# A minibinder interface on the exodeoxyribonuclease 7 small subunit

The target, the small subunit of bacterial exodeoxyribonuclease 7: MMATKINFEASLQKLEEAVEQLESGDLTLDQALKVFSAGVKQADTCRQSLRKVELQVEQLLQQEDGMLQREPFDG

The starting 72-residue minibinder: EEEEDRAHEASLIGLSGEEKFIKRAAFLNRKLARVFRKQSKKLGDLDALREAIRKSTKIMEKMYKVRDAAMN

Predicted structure:
């Protein structure tokens, strides 16, 4: 199992928590800014995790064909 | 989704700047969470991965603009 999937799910759960807080209607503007910014950070982590998976899948497909490879993120 | 976007924009009419920010923040975060949650159910589909990355990037660009506008 890849650490990327575990990191993705953890960050996604935090993003979903940020949604619940913002939708609650109980936040001051300052609190909403902090929650929103945390959500953006977690979303960026999710996106980066998907990017890593994309590169790994592309690498597997290229090994099967034996053709030019994209540079892997980890490599 | 365009219908959801139009309904959201209509809900902002008459609201203060602070109220608009909070509603936009909630809306954008929810859209983004949906993209990622949907993708979490589709492993190994390269086209779906690329589409999720593309959609999330566009939504995040809007989120940065909303954040920047709120912070000056």
């Amino acid at each position: 199992m890849m650490a990327t999937k575990i990191n993705f799910e953890a960050s996604l759960q935090k993003l979903e928590e940020a949604v619940e807080q913002l939708e609650s209607g109980d936040l001051t503007l300052d609190q909403a800014l902090k929650v929103f910014s945390a959500g953006v950070k977690q979303a960026d982590t999710c996106r980066q995790s998907l990017r890593k998976v994309e590169l790994q899948v592309e690498q597997l497909l290229q090994q099967e064909d034996g053709m030019l490879q994209r540079e892997p993120f980890d490599g | 989704e365009e219908e959801e976007d139009r309904a959201h924009e209509a809900s902002l009419i008459g609201l203060s700047g602070e109220e608009k920010f909070i509603k936009r923040a909630a809306f954008l975060n929810r859209k983004l969470a949906r993209v990622f949650r949907k993708q979490s159910k589709k492993l190994g589909d390269l086209d779906a991965l690329r589409e999720a990355i593309r959609k999330s990037t566009k939504i995040m660009e809007k989120m940065y603009k909303v954040r920047d506008a709120a912070m000056n």

The site is a helical surface with a hydrophobic strip running from target Phe8 and Leu50 to Leu29 and Phe36, bordered by charged residues. Binder helices 2 and 3 lie along it. Both chains have a Phe36, and mutations always refer to the binder.

All structures and binding effects here are computed predictions, with no experimental measurement behind them. Each candidate is made from the baseline, the best design so far, and its mutations carry forward only if it improves on that design.

## The central pocket and the helix 2 face

The first candidate combines F36W and M60D. Binder Phe36 fills a pocket of target Phe8, Leu12, Leu15, Ala43, Cys46, Arg47 and Leu50, while Met60 meets target Ala43, Asp44 and Arg47. Binding is expected to decrease sharply. Tryptophan misses Leu15 and Ala43, and aspartate pairs with Arg47 but sits near Asp44, suggesting poor fit, charge repulsion or both.

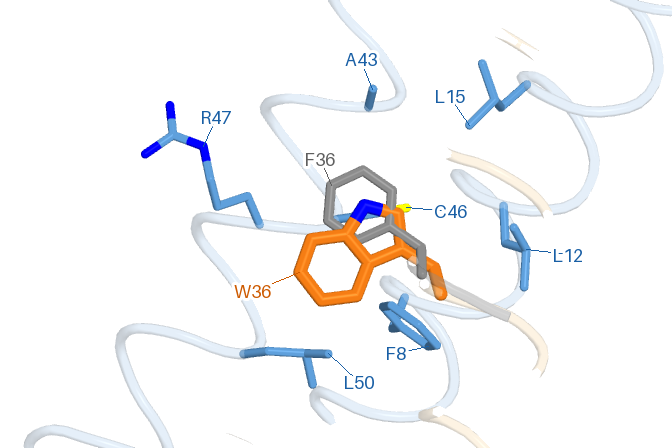
F36W beside target Phe8, Leu15 and Ala43, with the old side chain gray, the new one orange and target residues blue. In every panel, a dashed line is a polar contact in that particular model; the discussion ignores those that don't recur across predictions.

F21L and I22L alter a phenylalanine touching target Leu29, Ala32, Leu33 and Phe36 and an isoleucine touching Ala32. The candidate is predicted to underperform the baseline. Binder Leu22 adds target Leu29, but Leu21 holds no lasting contact, probably lacking the ring's reach.

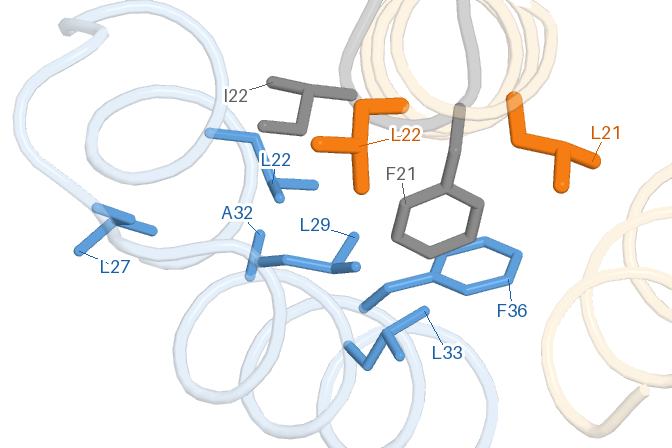
F21L and I22L beside target Leu29, Ala32, Leu33 and Phe36.

F36L changes the pocket residue, and R67K an arginine resting on target Phe36. The binder bearing both performs far worse in the prediction. Lys67 keeps its contact, whereas Leu36 reaches only target Leu12 and Cys46, so an underfilled pocket is the likelier cause.

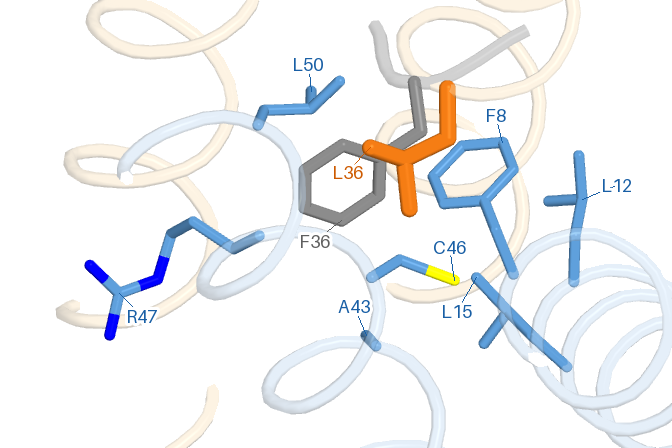
F36L among target Phe8, Leu12, Cys46 and Leu50.

F36P changes the same pocket residue, while M63Q replaces a methionine lying on target Phe36 and Val40. Together they make a much poorer predicted binder. No reliable bound arrangement emerges; proline plausibly both empties the pocket and disturbs helix 2.

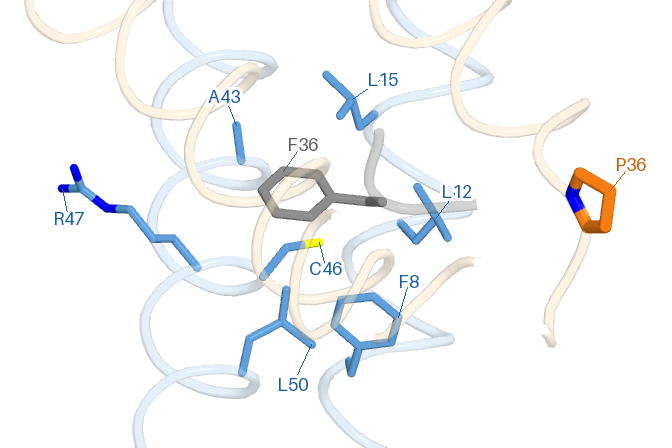
The F36P variant laid onto the baseline pose, near target Phe8, Leu12 and Cys46.

R30W replaces an arginine that touches target Val19 and pairs with Glu23; L32F replaces a leucine against target Leu15 and Ala43. Predicted binding drops steeply. Both keep their packing partners, but the salt bridge goes and binder Phe36 loses Leu15 and Ala43. The added bulk may unseat that ring.

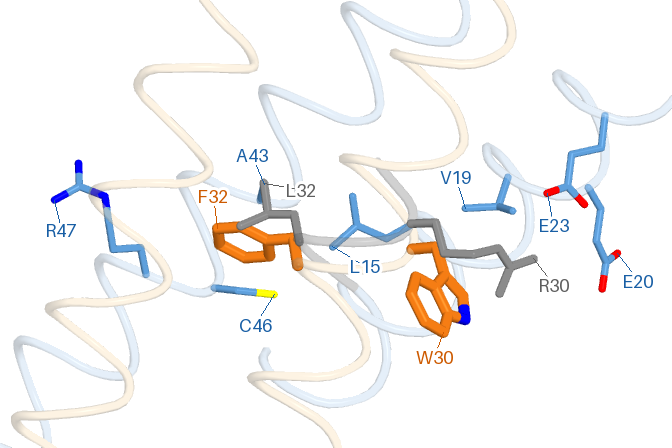
L32F and R30W beside target Leu15, Val19, Glu23 and Ala43.

F36V in the pocket comes with L49M, at a leucine touching target Leu50 and Val53. Binding is expected to fall far below the baseline. The complex cannot be modelled with confidence, though valine's short reach and low helix propensity are plausible causes.

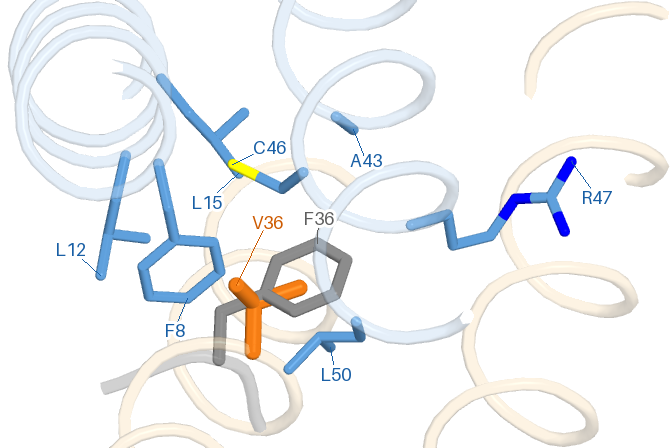
F36V among target Phe8, Leu12, Leu15 and Leu50.

F36V returns with A33F, which enlarges an alanine facing target Leu15. This candidate is predicted to underperform badly, again without a dependable pose. The shared valine is suspect, although crowding by binder Phe33 could contribute.

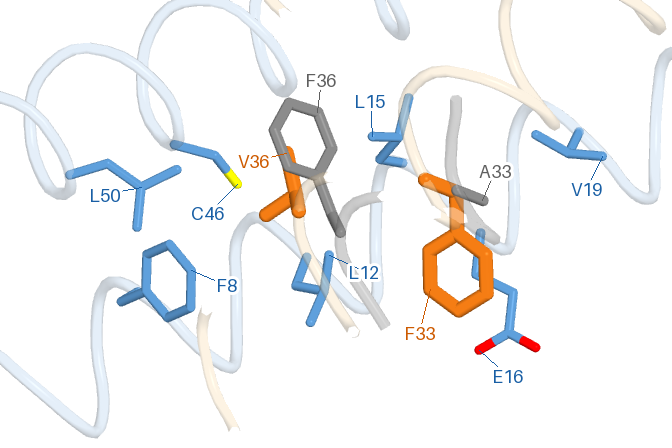
F36V and A33F near target Leu12, Leu15, Glu16 and Val19.

I22V shortens a residue on target Ala32, and S56Q lengthens one that grazes target Arg47. The binder bearing them is predicted to do far worse. Its placement is uncertain, so contacts cannot explain the loss.

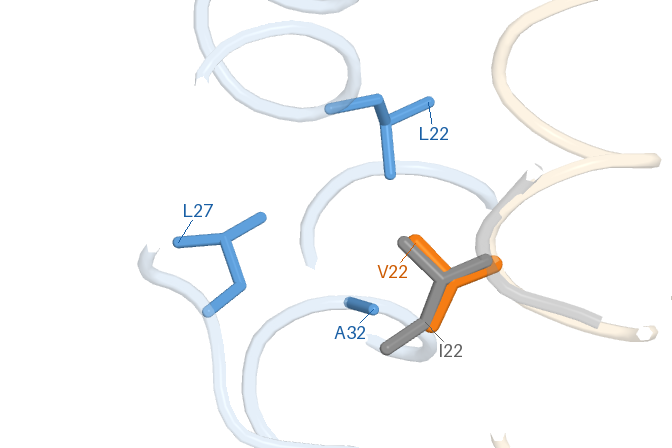
I22V beside target Leu22, Leu27 and Ala32.

A25L enlarges an alanine against target Leu22 and Phe36, while R50M replaces an arginine paired with target Glu54 and Glu58. The mutations make a much poorer predicted binder. Leu25 gains target Ala32 as binder Phe21 loses target Ala32 and Phe36, suggesting competition for space. Met50 also gives up the salt bridges.

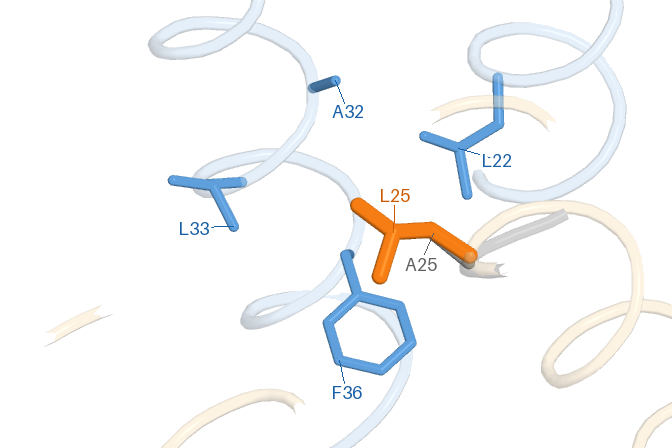
A25L beside target Leu22, Ala32, Leu33 and Phe36.

## Helix 3 and the ends of the strip

Q39A trims a glutamine on target Leu50, and M60L replaces the methionine on target Ala43, Asp44 and Arg47. Predicted binding goes up, and both mutations enter the baseline. Leu60 keeps the same partners, Ala39 only brushes Leu50, and binder Ser40 gains target Phe8. Helix stabilization or subtle repacking may help, but neither mutation can be credited alone.

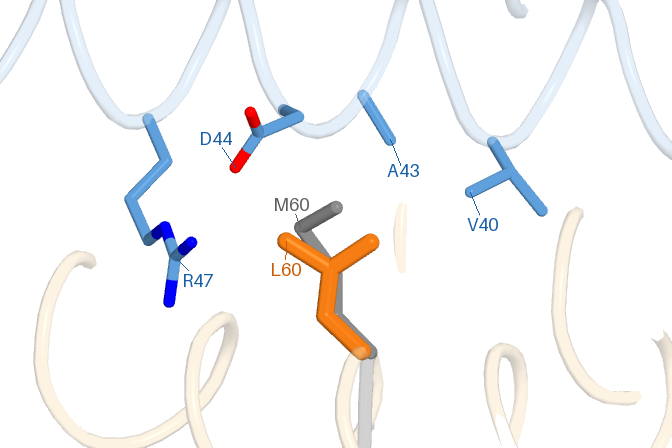
M60L beside target Val40, Ala43, Asp44 and Arg47.

F21Y adds a hydroxyl to the ring on target Leu29, Ala32, Leu33 and Phe36; G44M replaces a loop glycine skimming target Val57. Binding is expected to decrease greatly. Tyr21 keeps only Leu29 and Leu33, and Met44 finds no stable partner. The hydroxyl may resist burial, or the loop may need glycine's flexibility.

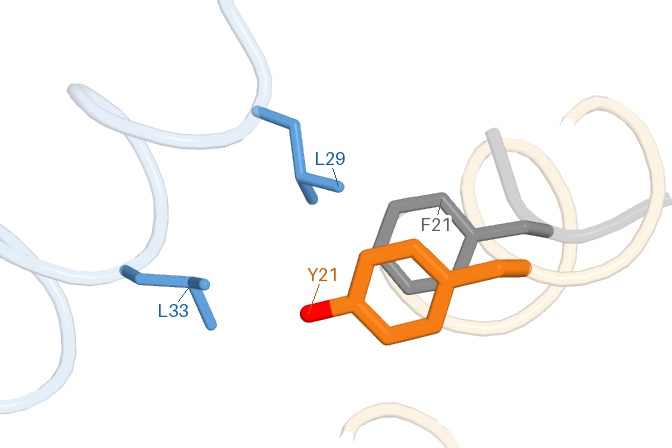
F21Y near target Leu29 and Leu33, with the old binder laid onto the new pose.

S40D changes the serine on target Phe8, and I53W an isoleucine against target Leu50, Arg51 and Glu54. The candidate underperforms the baseline in the prediction. Trp53 shifts to target Arg47 and Arg51, while Asp40 approaches target Glu9, which loses its salt bridge to binder Arg37. Repulsion there is a plausible cost.

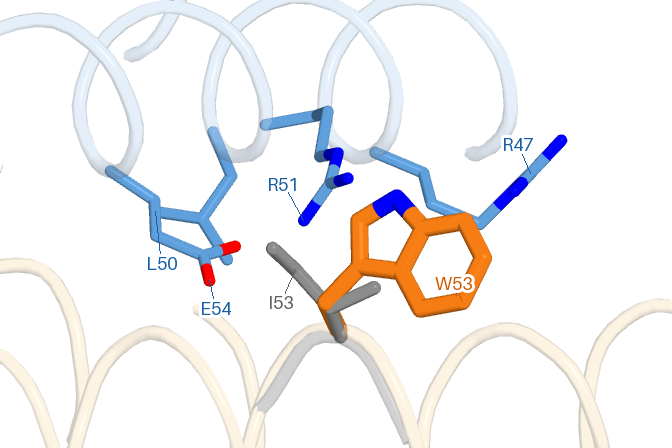
I53W beside target Arg47, Leu50, Arg51 and Glu54.

R37K alters an arginine that pairs with target Glu9 and Glu16 and touches Leu12; R50M again replaces the partner of target Glu54 and Glu58. The binder bearing both is predicted to do worse. Lys37 retains only Glu16 and Met50 merely rests against Glu54, suggesting weaker charge complementarity.

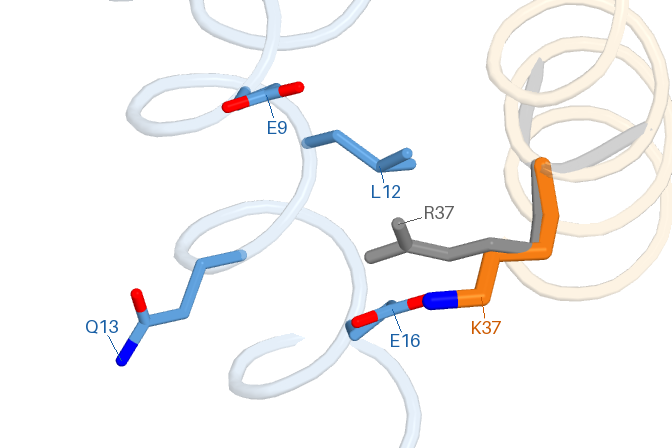
R37K beside target Glu9, Leu12, Gln13 and Glu16.

G17P changes a glycine with no regular target partner, and M63S shrinks the methionine on target Phe36 and Val40. They make a better predicted binder and join the baseline. Ser63 keeps target Phe36, which binder Leu28 and Asn29 now also contact. Serine may allow closer seating, or proline may steady the start of helix 2.

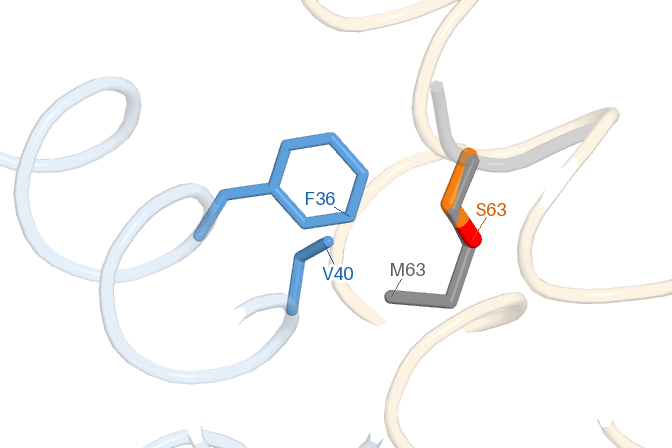
M63S beside target Phe36 and Val40.

## The charged borders

L46K replaces a leucine spanning target Glu54, Val57, Glu58 and Leu61, and Y64N a tyrosine on target Val40. Binding is expected to stay about level, so the baseline stands. Lys46 takes over the Glu58 salt bridge from binder Arg50, and Asn64 hardly reaches Val40. The lost packing appears to cost little.

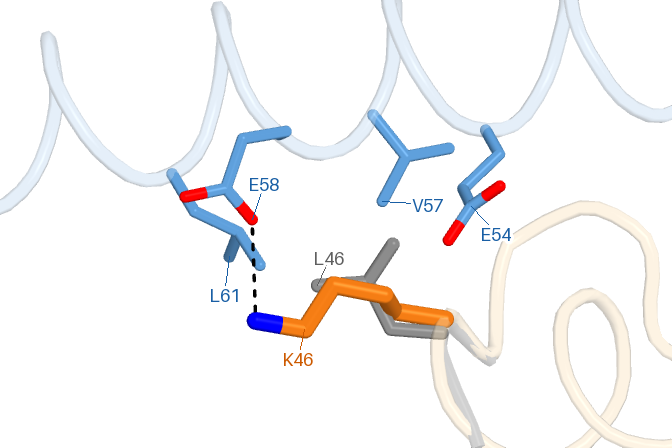
L46K beside target Glu54, Val57, Glu58 and Leu61.

R30E reverses the charge facing target Val19 and Glu23, while L60M restores methionine against target Ala43, Asp44 and Arg47. The candidate is predicted to perform much like the baseline. Both keep their packing partners, which suggests that the Glu23 salt bridge is dispensable and that either hydrophobic residue suits position 60.

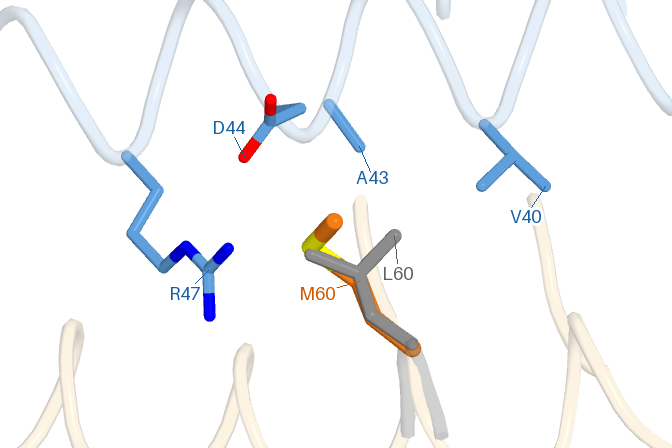
L60M beside target Val40, Ala43, Asp44 and Arg47.

N29V changes an asparagine touching target Leu15, Leu22, Phe36 and Gly39, and L60I the leucine on target Ala43, Asp44 and Arg47. The binder bearing them roughly matches the baseline in the prediction. Val29 meets target Leu15, Val19 and Phe36, and Ile60 keeps its partners, apparently an even trade.

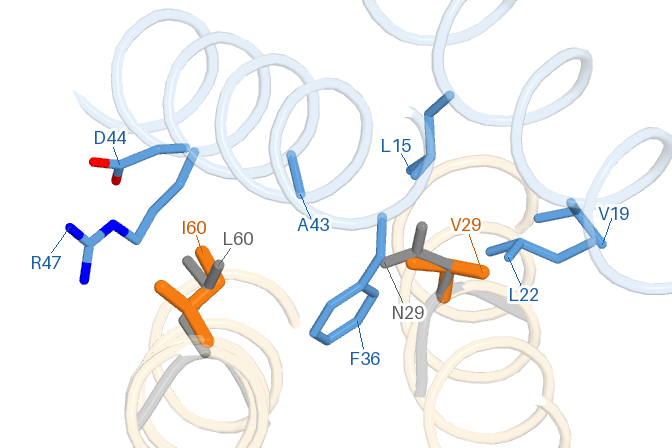
N29V and L60I near target Leu15, Val19, Phe36 and Asp44.

R30I replaces the arginine at target Val19 and Glu23, and S63H the serine on target Phe36. The pair makes a far poorer predicted binder. Ile30 keeps Val19 and His63 adds target Val40, but binder Leu28 and Asn29 lose target Phe36. Since the Glu23 bridge seems dispensable, histidine hindering close seating is the likelier explanation.

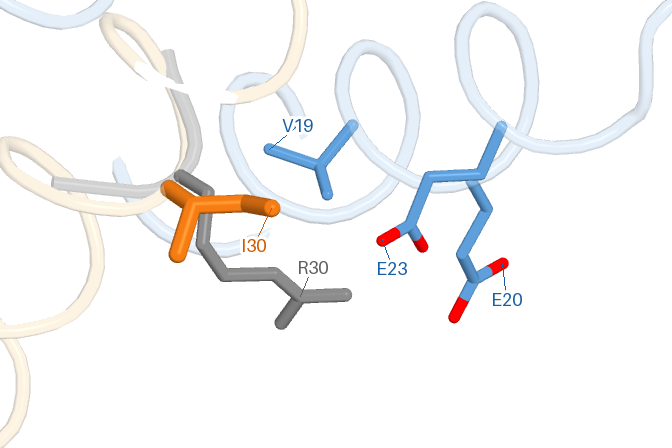
R30I beside target Val19, Glu20 and Glu23.

R30T changes that same arginine, while I53D replaces the isoleucine on target Leu50, Arg51 and Glu54. Predicted binding stays roughly put, and neither mutation is kept. Thr30 scarcely meets the target. Asp53 forms a salt bridge with Arg51, perhaps offsetting lost packing and repulsion from Glu54.

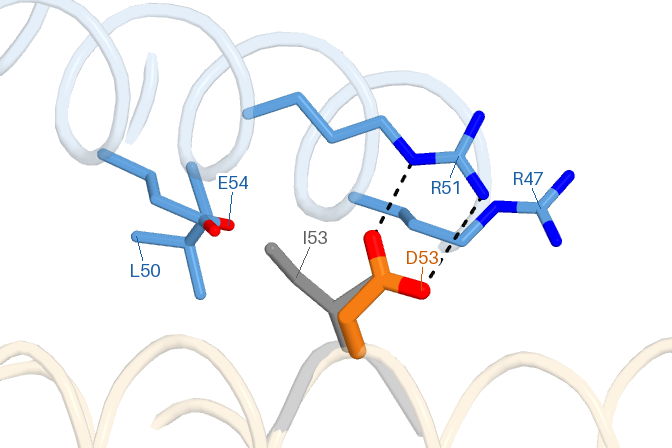
I53D beside target Arg47, Leu50, Arg51 and Glu54.

## The whole interface

The best design carries G17P, Q39A, M60L and M63S. Its interface is modelled with confidence, and it is predicted to bind far better than the start.

Its sequence: EEEEDRAHEASLIGLSPEEKFIKRAAFLNRKLARVFRKASKKLGDLDALREAIRKSTKILEKSYKVRDAAMN

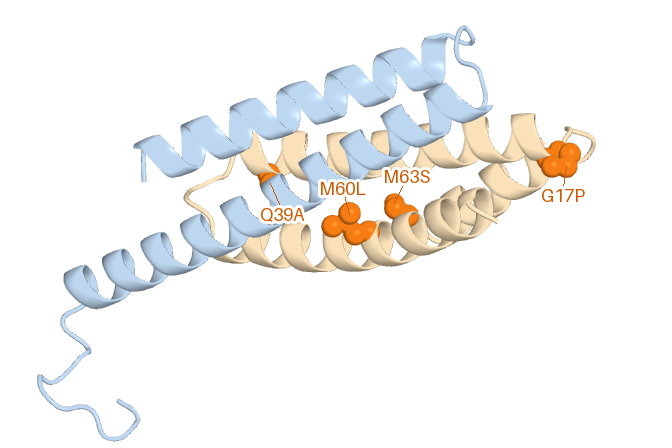
The final complex, with the target pale blue, the binder pale orange and side chains that differ from the start as orange spheres.

The predictions favor phenylalanine at binder position 36, filling the pocket around target Leu12 and Cys46, and at position 21, covering the patch around target Leu29 and Leu33. Every candidate replacing either ring loses ground, although each also carries a second mutation. They likewise favor arginines at binder positions 37 and 50, facing the target's glutamates.

Binder position 60 suits a medium-sized hydrophobic side chain, and position 63 does best as a small serine, in combination with Pro17. Positions 29, 30, 46, 53 and 64 accept some substitutions at little predicted cost.

As far as paired mutations can show, the predictions argue against added bulk at binder positions 25, 32 and 33, histidine at 63, and acidic residues at 40 and 60, next to target Glu9 and Asp44.